Two neighboring helices and the loops beside them pose a mixed chemical problem on this HMA domain-containing protein from Aeropyrum. Small alanines and glycines lie among isoleucines, acids and bases, so a binder must cover shallow nonpolar patches without leaving nearby charges and backbone groups short of partners. The binder here is a nanobody, numbered sequentially along its chain. None of these binders has been made or assayed; structures and binding effects alike are predictions.

Target: MDNTVCGEACGAVVSMLESMGFTVSVSRESYATLTGGVARRDVVRGIRTSPQPAKVSVYLRGDGSIGKVHIFVRGSLGSPRLEALEEAGASVDEVDGDTIITVKRLRLEDLGGILAIVF

Starting nanobody: EVQLVESGGGLVQTGDSLRLSCAASGSTLGIAAMAWFRQAPGKQRELVARVAINGGAKYADFAKVRFTISRDTAKQTVYLQMSSLRPEDTAVYYCAVRKAPDRYWGQGTQVTVSS

The two are predicted to dock like this:
Amino acid sequence: MDNTVCGEACGAVVSMLESMGFTVSVSRESYATLTGGVARRDVVRGIRTSPQPAKVSVYLRGDGSIGKVHIFVRGSLGSPRLEALEEAGASVDEVDGDTIITVKRLRLEDLGGILAIVF
Amino acid sequence: EVQLVESGGGLVQTGDSLRLSCAASGSTLGIAAMAWFRQAPGKQRELVARVAINGGAKYADFAKVRFTISRDTAKQTVYLQMSSLRPEDTAVYYCAVRKAPDRYWGQGTQVTVSS
């Protein structure tokens, strides 16, 4: 197991991704804020190879909310899922036949819903 | 399966306000958005407003100034606050949720605005 200390919100994300078959790691990163300062955040990353290769990165804010979710999925999603992701407020890009999904500013309790649309 | 229960419709006068409510129950995991649509007699069903799981709202042009959509996540309930109602707002208003691949609809609530 990773030696990184994981708070309540971080632990919830780890558990959720593990239940979906991801191998999960946690790191703490510095990033530049929109106002020009520097802040720190926990990032939970999951990687899995089956049933479909995917990577998920969840960037947590200090208050336990999610600043960003970045999802890579090998291959294309079908139109109903792509439409639902757009309705959910996600940005969806296709790169070399693969799908990249970005959701910004999300409450922790809504993460499961986003992941359920994709996976 | 998602069940939707709408309320708040009725007969009102031009210039009145009305608040529609729609509660979702059942298997609500994976709901991408909650929305209100309307359909006047002889017309196509049209989007009024939609609120996404991330909180972002979209409005039809006719609704942008006079209507407000909001969501209560704890209650899985979406609201439509309608102000300055006009006879052309007369329609059946439908609650809808998107839970891919499906879309679920309520049975509709009649709003009638008299001159």

In the starting model, the binder's CDR1 touches target A84, E87, A88 and A116. CDR2 lies against target E87 to G89 and reaches across to the helix bearing D110 and I114. CDR3 meets target P80 to E87, and framework T73 hydrogen-bonds to target R107. Each variant is built on the running best and compared with it.

## Variant 1

The binder is changed by L29M, R98K and R103N. What follows for predicted binding is impairment. M29 touches target A116 as leucine does, but CDR3 loses its ion pairs. Binder R98 forms salt bridges with target E83 and E87 and a hydrogen bond to the P80 backbone, whereas lysine merely rests against E87. N103 gives up its predecessor's salt bridge to E87. Arginine's broad guanidinium group probably serves these acids better than an amine or amide does. The starting design stays the running best.

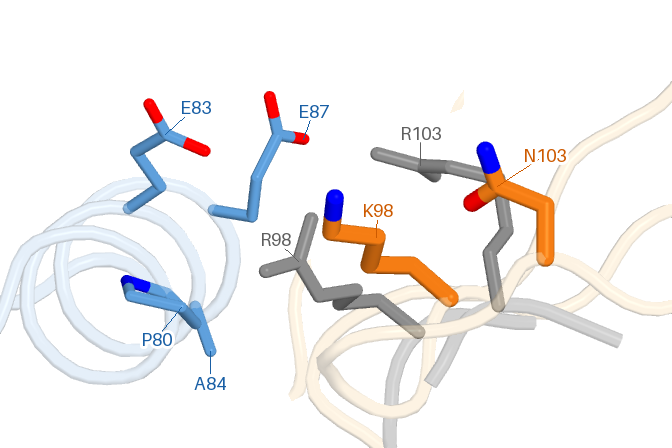
R98K and R103N beside target P80, E83, A84 and E87, with old side chains gray, new ones orange and target residues blue. These views use one predicted model apiece and draw its polar contacts as dashes; a bond that most other predictions lack is treated as absent in the text.

## Variant 2

According to the prediction, G30F, A52S and A100G make the binder better at holding the target. In CDR1, G30 only grazes the surface, while phenylalanine lies across target G112, G113 and A116, where minimal side chains leave room for a ring. In CDR2, S52 keeps alanine's contact with target A88 and adds hydrogen bonds to the E87 and G89 backbone. G100 drops the contact with target R81, and binder L29 and A32 lose earlier contacts. The ring and hydroxyl plausibly outweigh these losses, though their shares cannot be separated. All three mutations are carried forward.

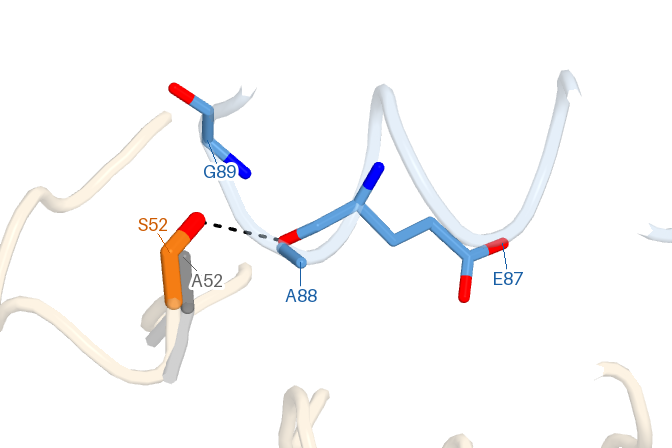
A52S beside target E87, A88 and G89.

## Variant 3

With F30Y, S52Q and I53R introduced, the computed affinity falls sharply, and no reliable pose emerges. In the running best, binder S52 sits close against the target backbone and I53 touches target D110. Glutamine may be too long for the first position, and arginine too bulky for the second despite the nearby acid. Tyrosine also adds a hydroxyl to a ring lying on a nonpolar patch. The variant is discarded.

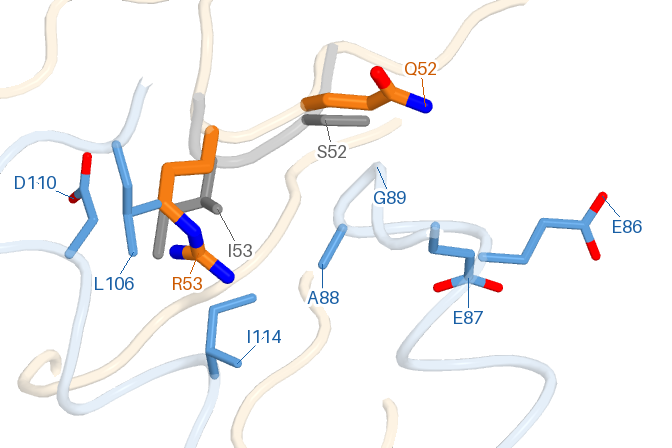
I53R and S52Q near target E87, A88, G89, D110 and I114.

## Variant 4

The mutations are F30G, R98I and G100Q. What follows is severe impairment of predicted binding, with no dependable placement on the target. Glycine removes the ring covering target G112, G113 and A116, and isoleucine cannot pair with target E83 or E87. Since the starting design docks with G30, losing the ring is unlikely to be the whole explanation. None of these is kept.

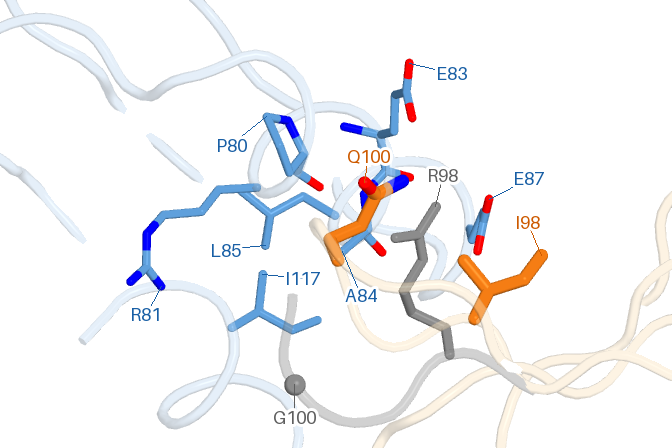
R98I and G100Q, laid onto the earlier pose, near target P80, E83, A84 and E87.

## Variant 5

According to the prediction, A32M, S52K and G100M make the binder far worse at holding the target. Each puts a long side chain in place of a small residue: binder A32 touches target I117, S52 bonds to backbone, and G100 skims target A84, A116 and I117. Crowding is a reasonable inference, although the model offers no trustworthy complex to inspect. The running best stands.

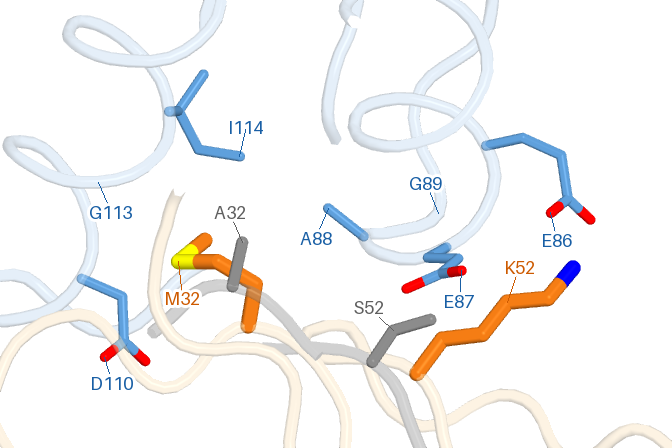
A32M and S52K near target E87, A88, G89 and I114.

## Variant 6

With F30L, S52Y and R98Y introduced, the expected affinity drops steeply and the pose becomes uncertain. Tyrosine retains a hydroxyl at binder position 52, but holds it much farther out than serine does, probably beyond the target backbone partners. At position 98 it removes the charge facing target E83 and E87. The set is dropped.

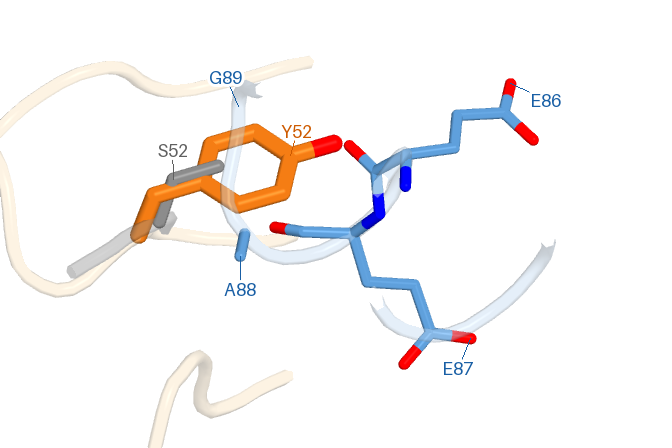
S52Y, laid onto the earlier pose, near target E86, E87, A88 and G89.

## Variant 7

The binder is changed by F30L, S52A and G100A. The predicted consequence is a large impairment. Leucine reaches the same target residues as phenylalanine, and A100 touches target I117. A52 still meets target A88 but cannot make serine's hydrogen bonds to the E87 and G89 backbone. Those missing bonds offer the most visible explanation, though leucine may also cover the patch less well than a flat ring. The running best is unchanged.

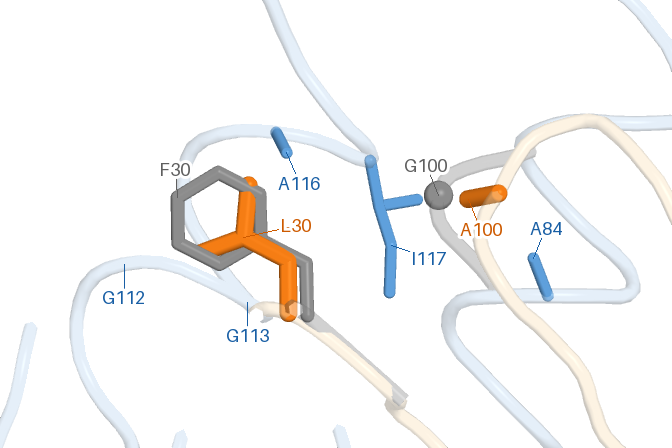
F30L and G100A near target A84, G112, G113, A116 and I117.

## Variant 8

In the prediction, F30Y, N54G and R98S leave the binder much worse at holding the target, without a credible docked arrangement. Binder N54 in CDR2 hydrogen-bonds to the backbone of target K104, and glycine removes its side chain while making the loop more flexible. Serine is too short and uncharged to replace R98 at target E83 and E87. Polar anchoring may thus suffer in both loops, and the mutations are set aside.

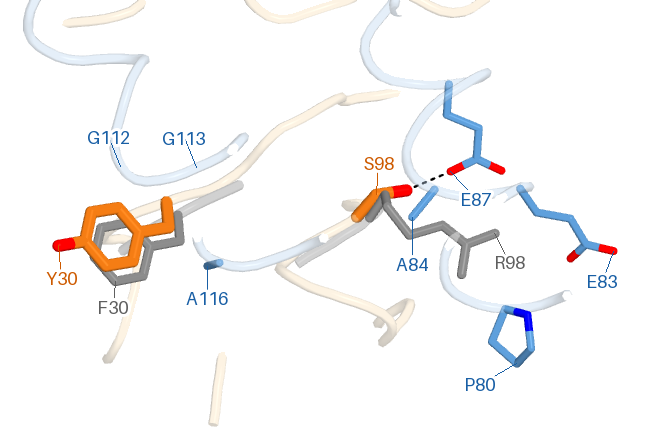
F30Y and R98S near target E83, E87, G112, G113 and A116.

## Variant 9

With R50Y, I53Y and R98Y introduced, the modelled affinity falls a long way, and no pose is well supported. Binder R50 and R98 both meet target E87, while I53 rests on target D110. Tyrosine is common in antibody interfaces, but here it removes positive charge and brings rigid bulk to an acidic surface, which may explain the loss. Nothing is carried forward.

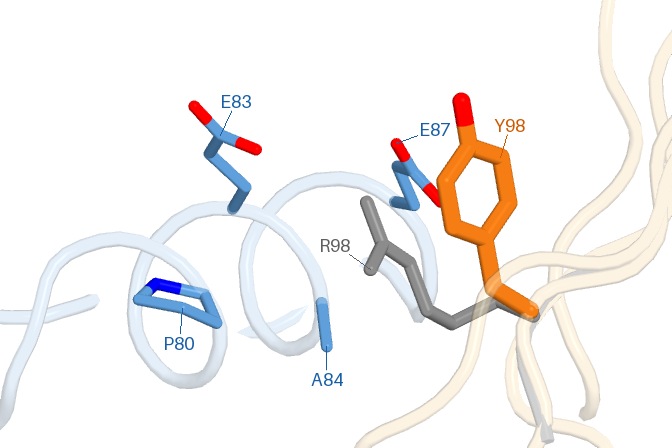
R98Y, laid onto the earlier pose, near target P80, E83, A84 and E87.

## Variant 10

The mutations are F30G, A32S and R98I. What follows for binding is again a large predicted impairment, with docking unresolved. Serine adds polarity where binder A32 touches target I117. The other two mutations repeat those of variant 4, stripping away the ring and the salt bridges of R98, so the result says little about serine itself. The running best remains variant 2.

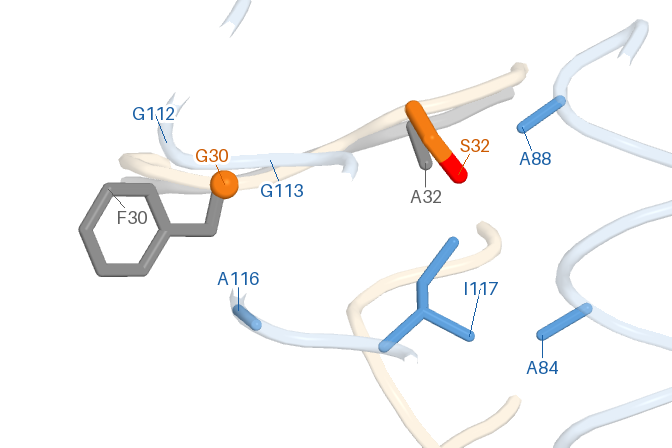
F30G and A32S, laid onto the earlier pose, near target A88, G113, A116 and I117.

## Variant 11

According to the prediction, A32S, A57I and P101V make the binder better at holding the target. Binder residue 32 shifts its contact from target I117 to A88. V101 touches target R81 as proline does, and CDR2 position 57 makes no lasting contact before or after. These contacts do not explain the gain, though replacing proline may let CDR3 settle differently. Serine at 32 is evidently acceptable with F30 and R98 present. This becomes the running best.

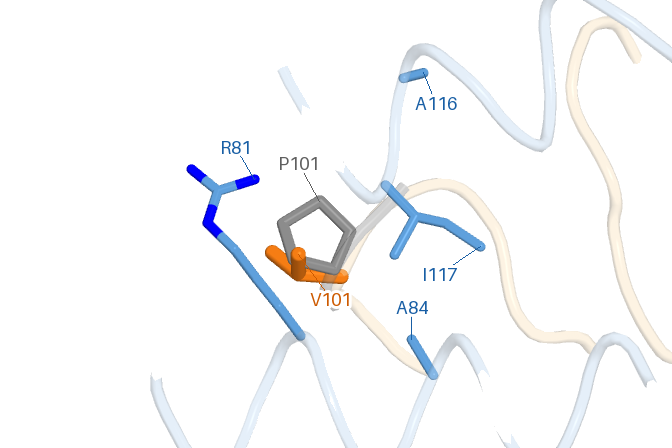
P101V near target R81, A84, A116 and I117.

## Variant 12

With F30L, S52D and R98S introduced, the predicted affinity falls greatly and the binder finds no convincing position. Aspartate normally cannot donate hydrogen bonds to backbone carbonyls as serine can, and it brings negative charge toward target E87 just as that acid loses its salt bridge with binder R98. Repulsion may compound the loss of the ring at 30. The variant is discarded.

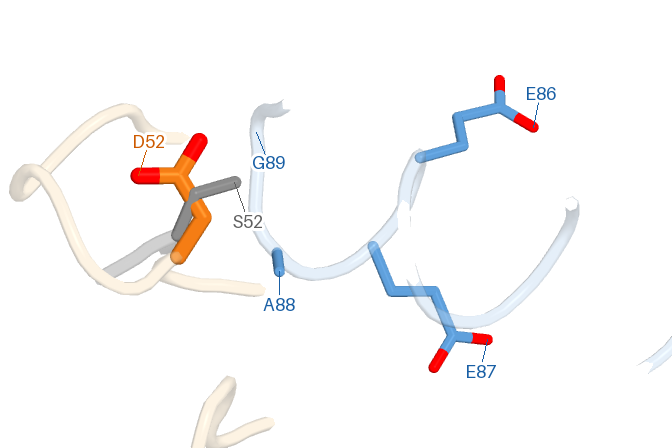
S52D near target E86, E87, A88 and G89.

## Variant 13

The binder is changed by K99G alone. What follows for predicted binding is enhancement. Neither lysine nor glycine at this CDR3 position holds a steady contact with the target, so the effect appears indirect. Binder F30 leaves target G112 and gains D110 and I114, while V101 loses target R81. Glycine's backbone freedom may allow the loops to reseat, giving the ring a larger hydrophobic partner in I114. K99G joins the running best.

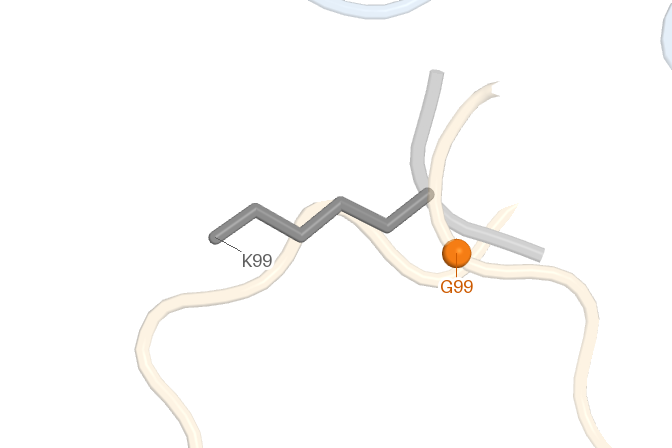
K99G, with no target residue close enough to be drawn.

## Variant 14

According to the prediction, F30Y, R50K and G100R make the binder far worse at holding the target, and no firm pose results. The ring at binder position 30 now lies against target D110, G113 and I114, where an added hydroxyl may not fit. Lysine keeps the charge of R50 beside target E87 but alters its shape, and R100 brings bulk and charge where glycine brushes target A84 and I117. None is retained.

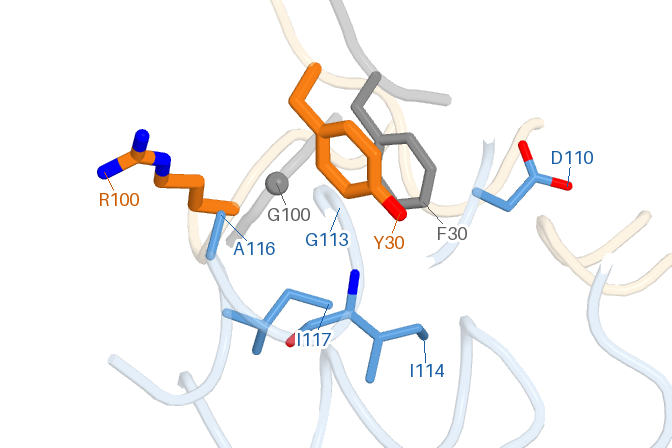
F30Y and G100R near target D110, G113, I114 and I117.

## Variant 15

With F30L, S32A and V101P introduced, the computed affinity declines heavily. Leucine only grazes target G112, G113 and A116, giving up the ring's contacts with D110 and I114. Binder A32 returns to target I117, and P101 moves the contact from target P80 to R81. Binder S52 and N54 both lose hydrogen bonds to the target G89 backbone. New contacts from binder I53 and T73 apparently cannot compensate, and the running best stands.

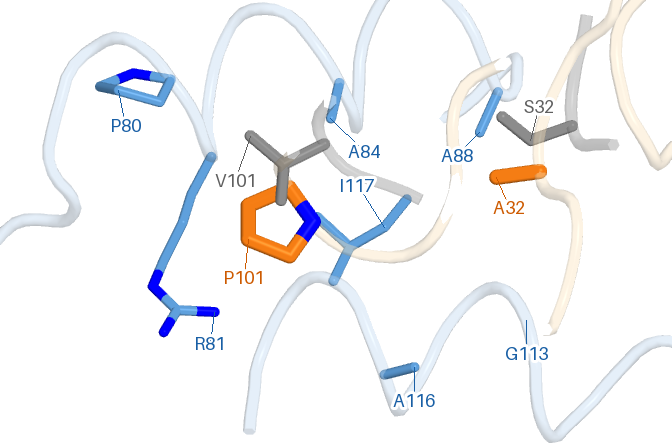
V101P and S32A near target P80, R81, A88 and I117.

## Variant 16

The mutations are F30I, A33S and R98Q. The predicted result is a large impairment. Binder S33 gains a hydrogen bond to target E87, but Q98 loses the salt bridge to that acid and touches only target A84. I30 meets target G112 and G113 without reaching D110 or I114. A neutral hydrogen bond, even with another gained between binder T73 and target R107, seems poor payment for the ion pair and ring. The set is dropped.

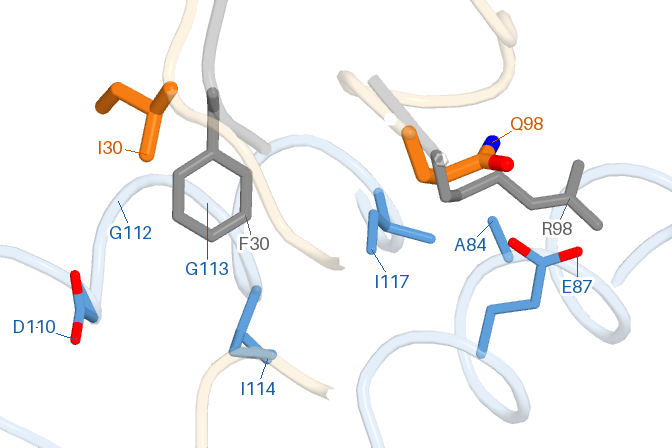
F30I and R98Q near target A84, E87, D110, G113 and I114.

## Variant 17

By prediction, S32Q, S52T and R98Y make the binder much worse at holding the target, with no reliable complex. Both binder serines lie against target A88, where a longer or branched side chain may crowd the helix end. Threonine preserves the hydroxyl, but its merit cannot be judged while Y98 also removes a salt bridge to target E87. The running best is kept.

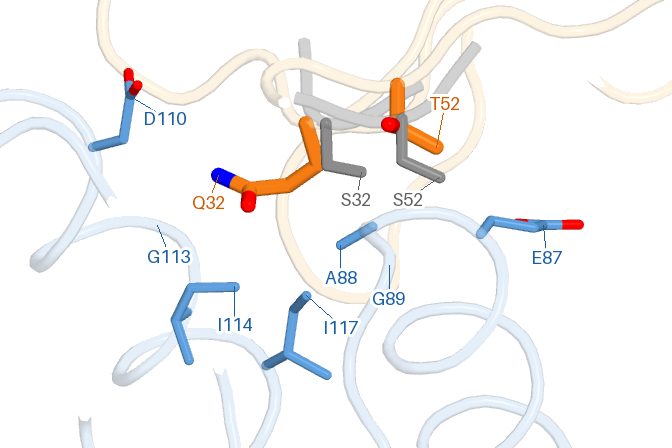
S32Q and S52T near target E87, A88, G89 and I114.

## Variant 18

With A33L, N54D and R103K introduced, the expected affinity falls sharply and the pose is indeterminate. Leucine adds bulk where binder A33 touches target E87. Aspartate lacks the amide donor of binder N54, which bonds to the backbone of target G89 and K104. Lysine conserves the charge of binder R103 but may not reproduce its pairing with E87. Any of these could contribute, and none is carried forward.

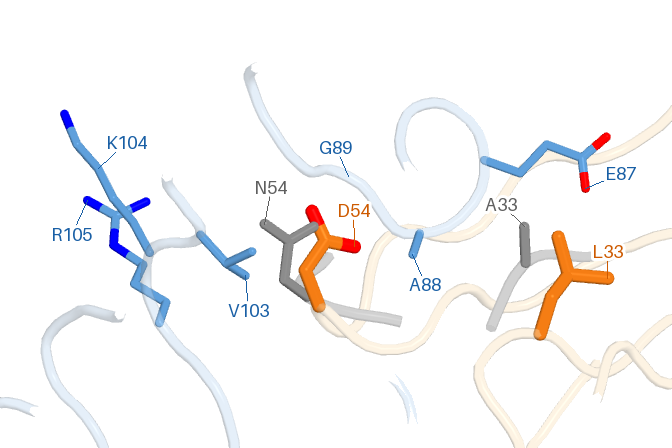
N54D and A33L near target E87, A88, G89 and K104.

## What the target favors

The overall best is variant 13, predicted to bind far better than the start. It carries G30F, A32S, A52S, A57I, K99G, A100G and P101V, and its interface is modelled with confidence.

Final nanobody: EVQLVESGGGLVQTGDSLRLSCAASGSTLFISAMAWFRQAPGKQRELVARVSINGGIKYADFAKVRFTISRDTAKQTVYLQMSSLRPEDTAVYYCAVRGGVDRYWGQGTQVTVSS

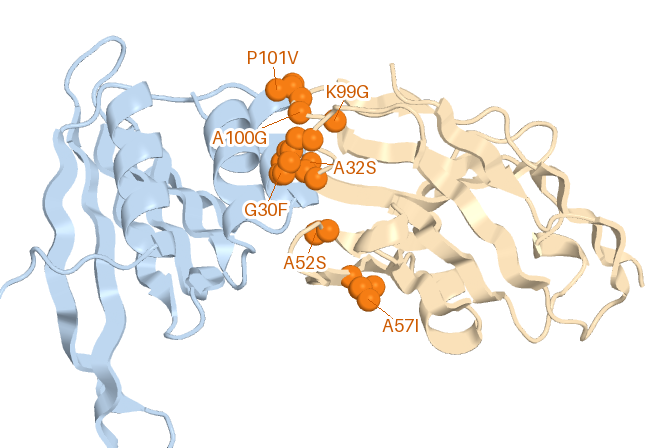
The final complex, with the target pale blue, the binder pale orange and side chains that differ from the start as orange spheres.

The predictions favor a binder organized around target E87, with arginines at 98 and 103 forming salt bridges and R50 and a small A33 resting alongside. At the end of that helix they favor compact polar residues: S32 against target A88, S52 bonding to the E87 and G89 backbone, and N54 to the G89 and K104 backbone. On the neighboring helix they favor phenylalanine at 30, covering target D110, G113 and I114, with I53 also touching D110. In CDR3 they favor glycines at 99 and 100, followed by V101 against target P80.

The predictions disfavor replacing R98, even with lysine, enlarging or charging position 52, putting long side chains at 32 or 100, and exchanging F30 for glycine, tyrosine or an aliphatic residue. Only K99G is examined alone, so the other preferences are inferred from mutations made together.